Substitutions in a minibinder against a phage protein

The target, a phage protein from Staphylococcaceae (possibly a single domain of it): MNFSTVIRDELMQSELIQNLVGGRMRPYVEPNDTSGAFIIMTPIEPEALTKGASDTYLAEQQHFQMDVQSGNYNELKTVFKEVRRIMINELNMYPQAGGLDDYFEETKRYLISVRFIGTPQKLNYKKSII

The starting design, an 89-residue helical minibinder: SEIEEDLKKFLKVIRKLAKGIADGTMTKKKIEKIVRKNLKHEEVALNIIEAGNILIFQAKFAKLTEKQLLKILKRFAKKFVKELKEAEQ

The two are predicted to dock like this:
């Protein structure tokens, strides 16, 4: 439940994210300000919970859909690259196949959406090796 | 296969999503429930959920009709199915 706060806090450590996105990030729904680049973080229920798995480490799995939108495609790519870096390198969350990279003519905004999965039991090898 | 079975149910599912999103009754939790109930292949289901989650926002601000939403959902899903088939080769 509170893992979206962990993601938000980590994203806010990035100067690039602070400059281009600022506080325009929110779980589940769009932020109040959508005039610039923004991020929506949507938790998705892990399949193990829906199938009644008894393994407790599967119940702790984090699965998030990370949506980034911007009216500027180069800005979008820049922001998403940094989001992806943070999810992988700082949060041990890994991108899943699929995702969306498109333009909505009706809103004149570009979007990238990628799902990330991670578990508390996986080590961040960079952080573990000093 | 589960992919082939899901493809048969596919239009029904995205039509239901498009209707609910257009009339404002759809939530992200409801999208997950509908999709997981009707589609069995995990990655197919997750990509439809992902597309639906995006369209809740887009429909709100662009006032997209059910027809427009269905067209977008078909495009997203078709793109993903093509990528999945290529990855399985």
């Amino acid at each position: 439940m509170n893992f979206s706060t962990v993601i938000r806090d980590e994203l806010m450590q990035s100067e690039l994210i602070q400059n281009l996105v600022g506080g325009r990030m929110r779980p589940y729904v769009e932020p109040n300000d959508t005039s610039g680049a923004f991020i929506i973080m949507t938790p998705i229920e892990p399949e193990a919970l829906t199938k009644g798995a008894s393994d407790t480490y599967l119940a702790e799995q984090q699965h998030f859909q990370m949506d980034v939108q911007s009216g500027n495609y180069n800005e979008l790519k820049t922001v998403f690259k940094e989001v992806r870096r943070i999810m992988i390198n700082e949060l041990n969350m890994y991108p899943q196949a699929g995702g969306l990279d498109d333009y909505f003519e009706e809103t004149k905004r570009y979007l990238i959406s990628v799902r990330f999965i991670g578990t508390p039991q996986k080590l961040n090898y960079k952080k573990s090796i000093i | 296969s589960e992919i082939e079975e899901d493809l048969k149910k596919f239009l029904k599912v995205i039509r239901k999503l498009a209707k609910g999103i257009a009339d404002g009754t759809m939530t992200k939790k409801k999208i997950e429930k509908i999709v997981r109930k009707n589609l069995k292949h995990e990655e197919v289901a997750l990509n439809i959920i992902e597309a639906g989650n995006i369209l809740i926002f887009q429909a709100k601000f662009a006032k997209l009709t059910e027809k427009q939403l269905l067209k977008i959902l078909k495009r997203f899903a078709k793109k993903f199915v093509k990528e999945l088939k290529e990855a399985e080769q």

The site was a face built largely of strands and bordered by loops. The binder's third helix lay across target H63, Q65, L111, S113 and R115, its second reached target Y28, T42 and E45, and its fourth covered target L100, D102 and F104. All structures and binding effects here were computed from models of the interface, and none was measured. Each variant was built on, and compared with, the best design up to that point, called the baseline.

1. Against the target, the K29Y/L46D variant was predicted to perform far worse than the baseline. Binder K29 had hydrogen-bonded to target Y28, and binder L46 had rested against target H63 and R115. Aspartate is shorter than leucine and costly to shield from water, but the variant could not be placed reliably, so its contacts were unknown.

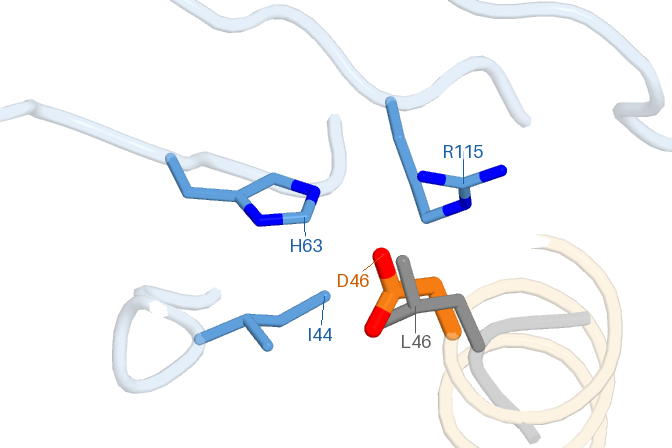
L46D, overlaid on the earlier pose near target I44, H63 and R115, with the old side chain gray, the new one orange and target residues blue. Only one of the repeated predictions is pictured each time, with dashes for its possible hydrogen bonds; the text counts only contacts that most of the models share.

2. The short version for K29V/I54Y: much weaker predicted binding. Valine could not supply the side-chain hydrogen bond from binder K29 to target Y28. Binder I54 had nestled among target L100, F104, L111 and S113, where a tyrosine may have been too bulky. No dependable pose emerged to check either idea.

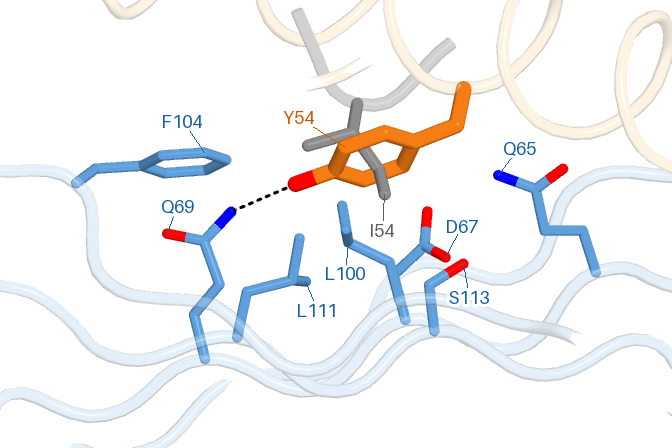
I54Y among target L100, F104, L111 and S113.

3. Computationally, the binder carrying E50F/A62Q bound very unfavorably compared with the baseline. Binder E50 had formed a salt bridge with target R115 and hydrogen bonds with Q65, S113 and V114, while binder A62 had touched target E106. Both replacements were larger, so crowding was conceivable, but the binding geometry was left undefined.

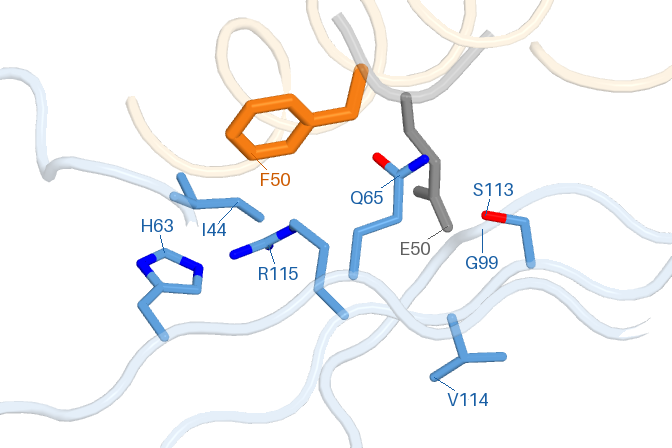
E50F beside target Q65, S113, V114 and R115.

4. K28M/E42K vs. the baseline: far weaker by prediction. Binder K28 had hydrogen-bonded to target T42 and the backbone of Y28, which methionine's side chain could not do. Binder E42 had sat near the like-charged target E47, so reversing its charge looked reasonable, yet the pair gave no trustworthy complex.

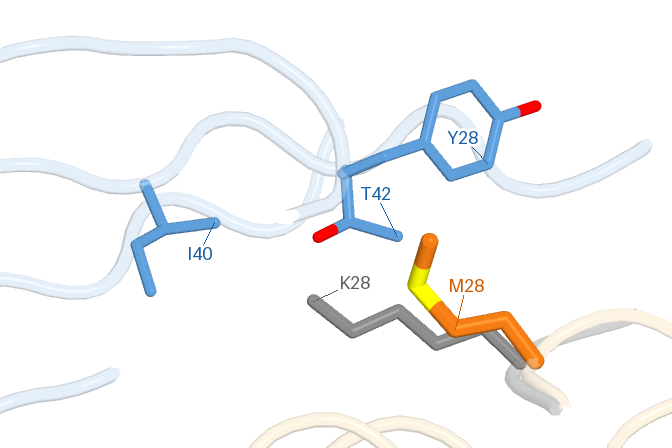
K28M, superimposed on the earlier pose by target Y28, I40 and T42.

5. The complex with the binder bearing K28Q/N47Y was expected to be much looser than with the baseline. At binder position 28, glutamine kept the ability to hydrogen-bond but gave up lysine's charge and reach. At binder position 47, a large ring replaced an asparagine bonded to the backbone of target G99. The placement was too uncertain to interpret.

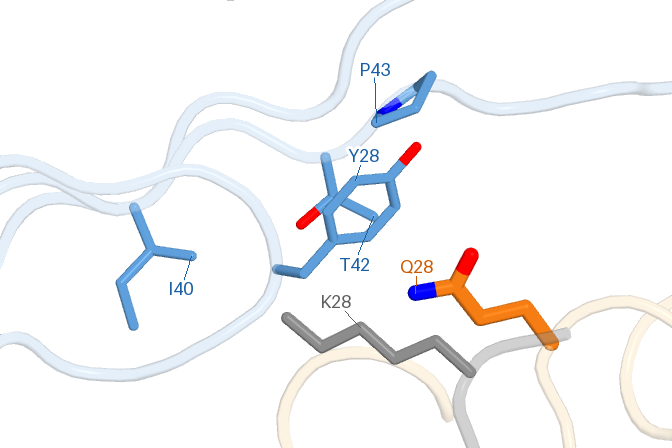
K28Q near target Y28, T42 and P43.

6. Flagging F57Y/A62K: predicted to be far looser than the baseline. Binder F57 had lain against target E30, F38 and Q69, and binder A62 against target E106. A hydroxyl and a lysine might have suited those polar neighbors, but no credible pose appeared, and the old contacts did not explain why.

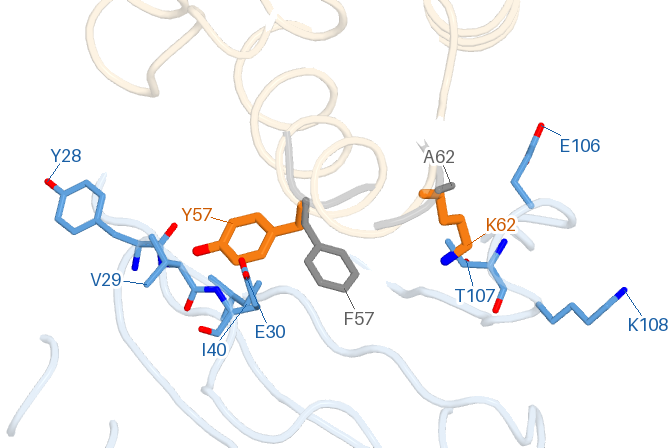
F57Y and A62K, overlaid on the earlier pose near target E30, I40, E106 and T107.

7. The L46F/E83D variant performed far worse than the baseline in the prediction, again without a settled pose. Binder E83 had only grazed target G98. The ring replacing binder L46 against target H63 and R115 was therefore the more natural suspect, though the two effects were not separated.

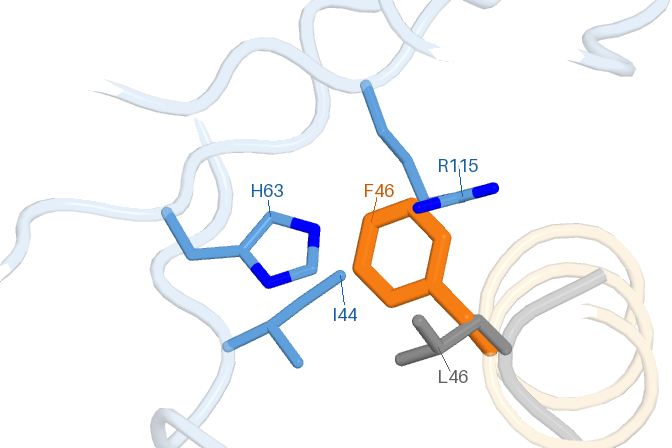
L46F, set into the earlier pose beside target I44, H63 and R115.

8. In short, L46W/K60T gave much poorer predicted binding, and its orientation remained unresolved. Tryptophan needed far more room than binder L46 had occupied beside target H63 and R115. Threonine removed the charge with which binder K60 had paired with target E30. Either could have mattered.

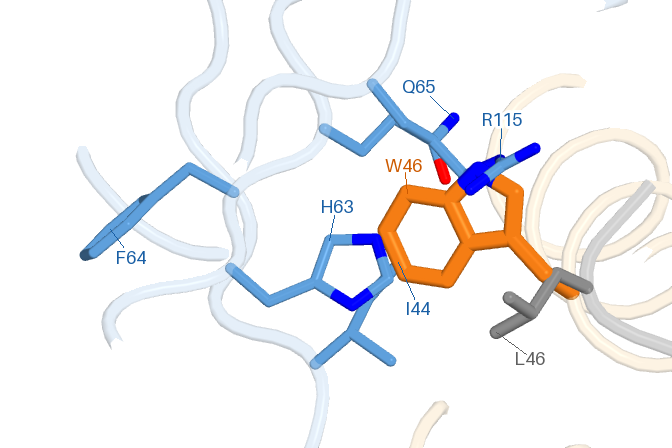
L46W, superimposed on the earlier pose near target H63, Q65 and R115.

9. Computationally, the binder carrying R36Y/E50L bound more favorably than the baseline. Binder Y36 kept arginine's hydrogen bond to the backbone of target E45, added one to that of E47, and leaned on P46 and E47. Binder L50 gave up glutamate's polar side-chain bonds, including the salt bridge to target R115, but extended its packing to target G99, L100 and V114. Binder E42 also no longer sat close to target E47. Broader nonpolar contact plausibly outweighed the lost bonds, and both substitutions entered the baseline.

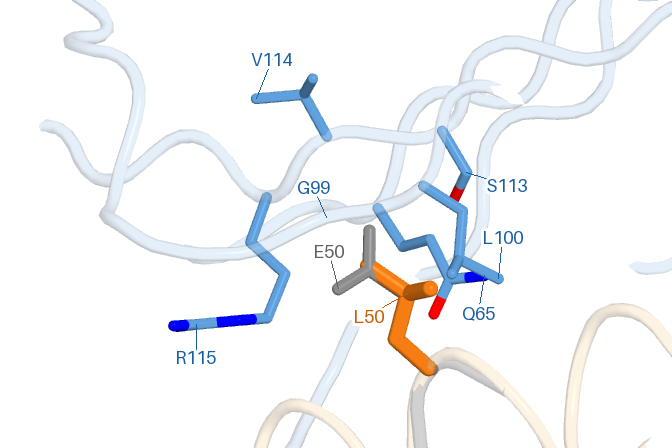
E50L among target Q65, G99, L100, S113, V114 and R115.

10. I72R/F76Y vs. the baseline: stronger, as modelled. Binder I72 had by then only skimmed target E106, whereas R72 formed salt bridges with target D102, E105 and E106 and lay against F104. Binder Y76 stayed against target L100 and D102, losing phenylalanine's contact with F104 but hydrogen-bonding to D102. Binder N47 and K79 gained bonds to the backbone of target A97 and G99, respectively. A cation and a hydroxyl apparently suited this acidic edge, and both were carried forward.

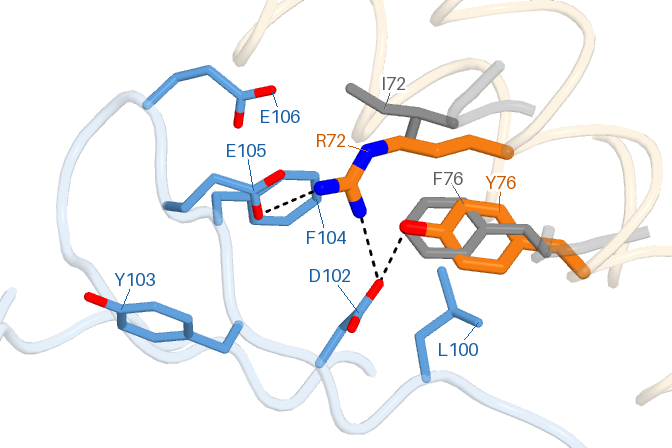
F76Y and I72R facing target L100, D102, F104, E105 and E106.

11. The complex with the binder bearing L50W/L84I was predicted to be far looser than with the baseline. Binder W50 touched target Q65 and hydrogen-bonded to S113 but lost leucine's contacts with G99, L100, V114 and R115. Binder Y36 and L46 lost contacts too. Binder position 84 only brushed target A97 before and after, suggesting that the oversized indole was the main problem.

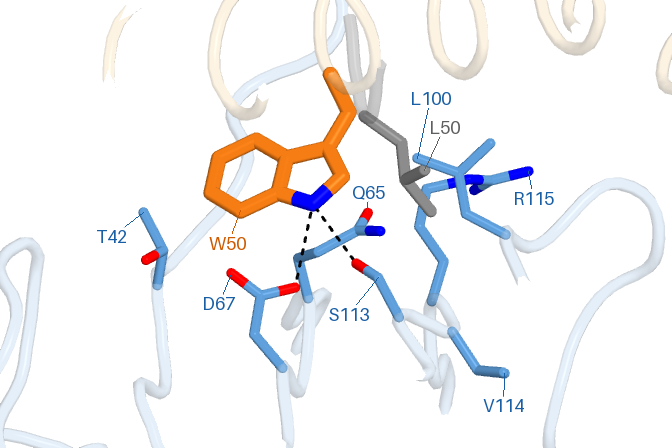
L50W near target Q65, L100, S113 and R115.

12. Flagging K16E/F61A: predicted to be tighter than the baseline. Binder position 16 had no persistent target contact with either side chain. Binder F61 had rested on target E30 and T107, whereas A61 hardly reached T107. Elsewhere, binder E32 gained a hydrogen bond to the backbone of target E45, and binder F57 left target I40. These contacts did not readily explain the gain. Both substitutions joined the baseline.

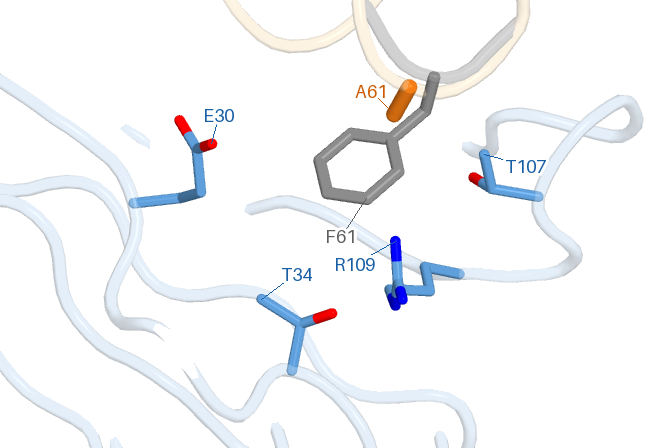
F61A beside target E30 and T107.

13. Against the target, the L50E/I54Y variant was computed to perform far worse than the baseline. Binder E50 recovered its bonds to target S113, V114 and R115 but lost leucine's packing against G99 and L100. Binder Y54 touched target L100, F104 and L111, without isoleucine's contacts to D67 and S113. Binder K60 also lost its salt bridge to target E30. Restored polar bonds seemingly could not offset a poorer central fit.

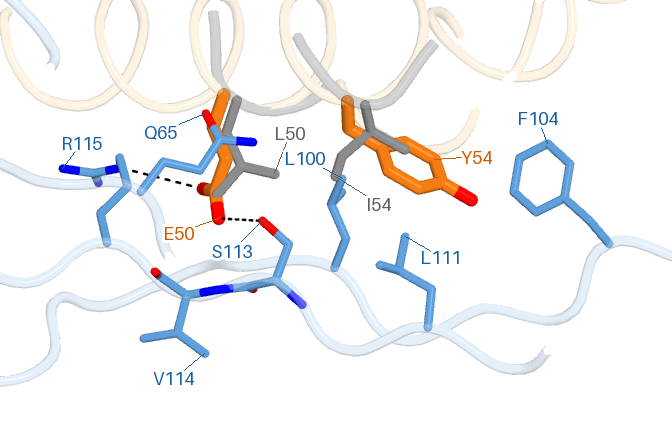
L50E and I54Y against target Q65, L100, F104, L111, S113 and R115.

14. The short version for A45Q/L46N: weaker predicted binding. Binder A45 had made no lasting contact, while Q45 hydrogen-bonded to target E47. Binder N46 hydrogen-bonded to target R115 but lost leucine's contact with H63. Meanwhile binder E32 and N47 lost their bonds to the target backbone, so the new hydrogen bonds may have come at the expense of established ones.

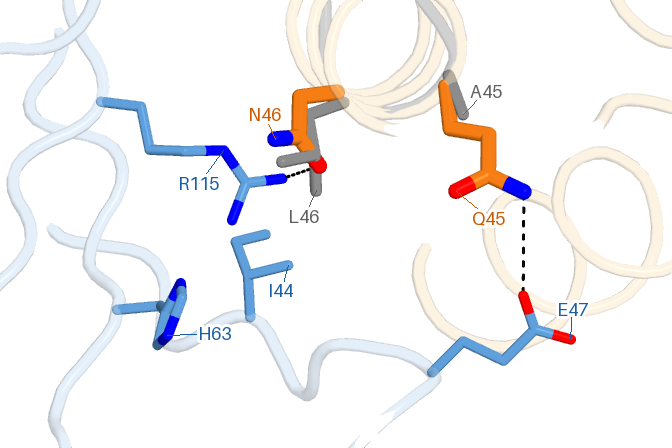
L46N and A45Q near target E47, H63 and R115.

15. Computationally, the binder carrying K28L/Y76K bound much less favorably than the baseline. Binder L28 touched target I44 in place of lysine's hydrogen bonds to Y28 and T42. Binder K76 kept contact with target L100 and traded tyrosine's hydrogen bond to D102 for a salt bridge. Farther off, binder L50 and N53 lost their bonds to target Q65, suggesting that the disturbance had reached the center of the interface.

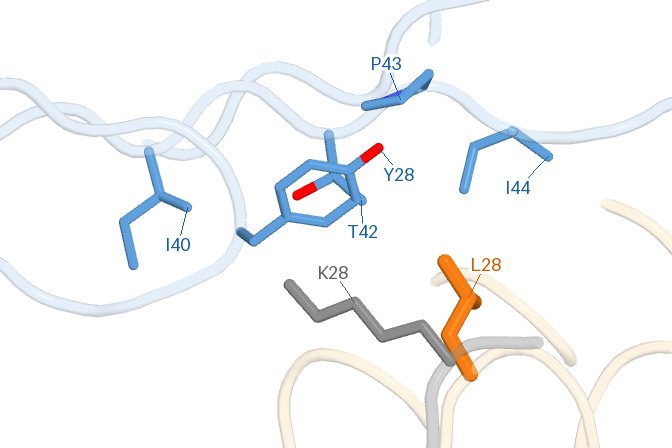
K28L near target Y28, T42 and I44.

16. N53E/I54T vs. the baseline: much weaker in the model. Binder N53 had hydrogen-bonded to target Q65, whereas E53 made only glancing contact with Q65 and T42. Binder T54 hydrogen-bonded to target Q65 and S113 and touched L100 and L111, but lost isoleucine's packing against D67 and F104. A small polar residue probably filled this partly hydrophobic spot poorly, though the new charge at 53 may have contributed.

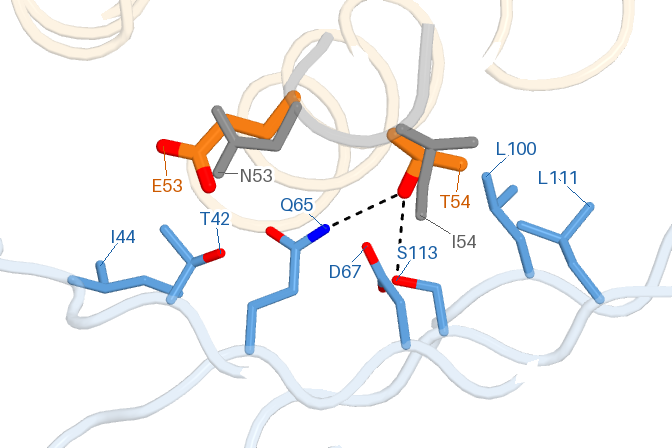
I54T and N53E beside target T42, Q65, L100, L111 and S113.

17. The complex with the binder bearing I54L/Q58I was expected to be looser than with the baseline. Of isoleucine's neighbors, target D67, F104, L111 and S113, binder L54 kept only L111. Binder I58 still met target F104 but lacked glutamine's hydrogen bond to T107. Since leucine and isoleucine are the same size, the lost packing hinted that shape mattered at 54.

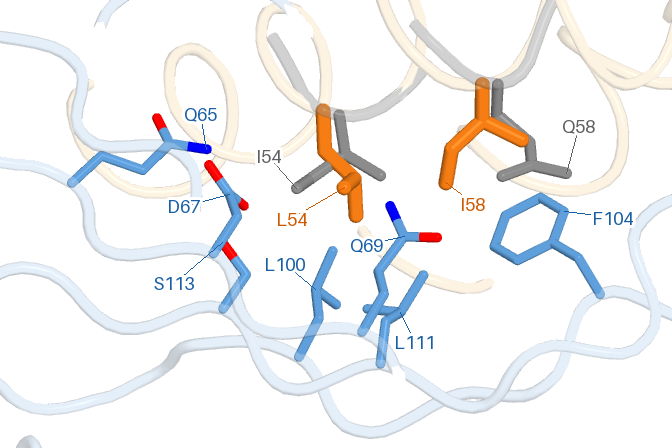
I54L and Q58I near target Q69, F104, L111 and S113.

18. Flagging F57I/A62S: predicted to be about level with the baseline. Binder I57 kept contact with target E30 and exchanged F38 and Q69 for I40, while binder S62 touched target E106 as alanine had. Binder K28 shifted its hydrogen bonding from target Y28 and T42 to the backbone of P43, and binder K60 lost its salt bridge to target E30. This rearrangement appeared tolerable, but the baseline was retained.

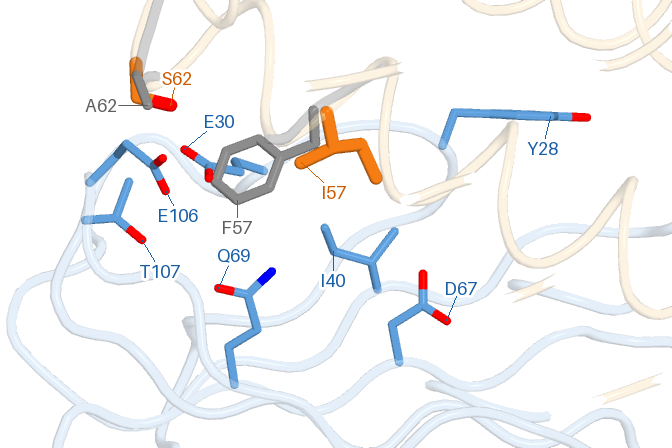
F57I and A62S near target E30, I40, Q69 and E106.

19. Against the target, the E43R/E83D variant was predicted to perform worse than the baseline. Before and after, binder position 43 scarcely met target A97 and R115, and binder position 83 scarcely met G98. Binder N47 switched its hydrogen bond from target G99 to R115, and binder K28 again moved to target P43. Repulsion between the new arginine and target R115 was possible, but the direct contacts gave no clear explanation.

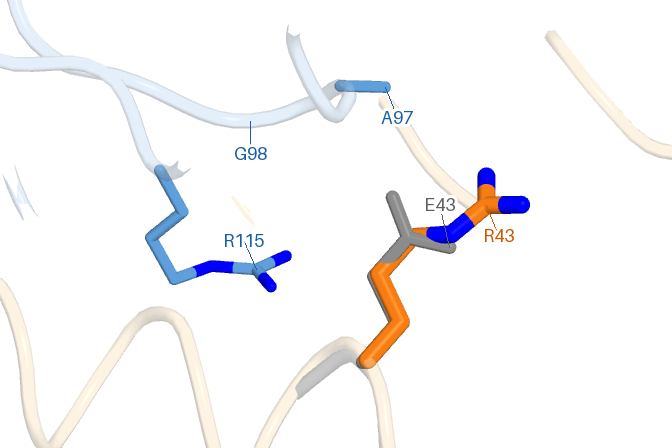
E43R near target A97, G98 and R115.

The best design overall was variant 12, carrying K16E/R36Y/E50L/F61A/I72R/F76Y. It had a confidently modelled interface and was predicted to bind far better than the starting design.

Its sequence: SEIEEDLKKFLKVIRELAKGIADGTMTKKKIEKIVYKNLKHEEVALNIILAGNILIFQAKAAKLTEKQLLKRLKRYAKKFVKELKEAEQ

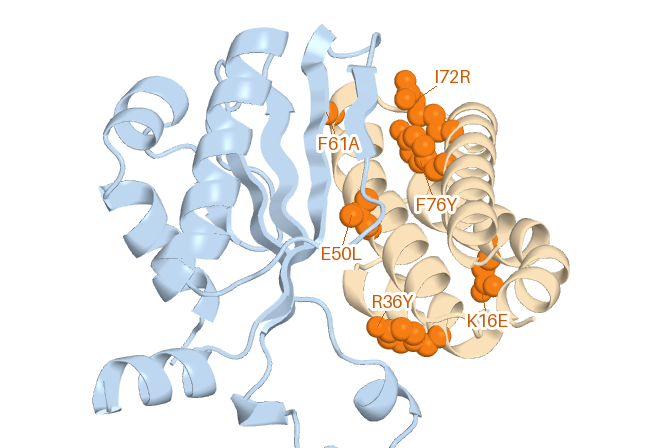
The final complex, with the target pale blue, the binder pale orange and side chains that differ from the start as orange spheres.

Substitutions always came in pairs, so preferences at single positions remained inferences. At the center, the predictions favored medium-sized aliphatic side chains on the binder: L46 against target H63 and R115, L50 between target Q65, L100 and R115, and I54 against target F104, L111 and S113. Every variant with an aromatic ring at one of these positions fared far worse, and those introducing polar residues there also lost ground.

Around that core, the predictions favored side chains matched to polar partners. Binder R72 and Y76, alongside R75, served the target's acidic stretch from D102 to E106, and binder Y36 lay along target E45 to E47. Binder K28, N47, N53 and Q58 supplied hydrogen bonds that seemed worth keeping, although those of K28 could change partners. Binder position 57 tolerated isoleucine as well as phenylalanine, and position 61 needed no ring. The changes to avoid, on these predictions, were adding bulk to the core, trading its packing for hydrogen bonds, and replacing the lysine at binder position 28.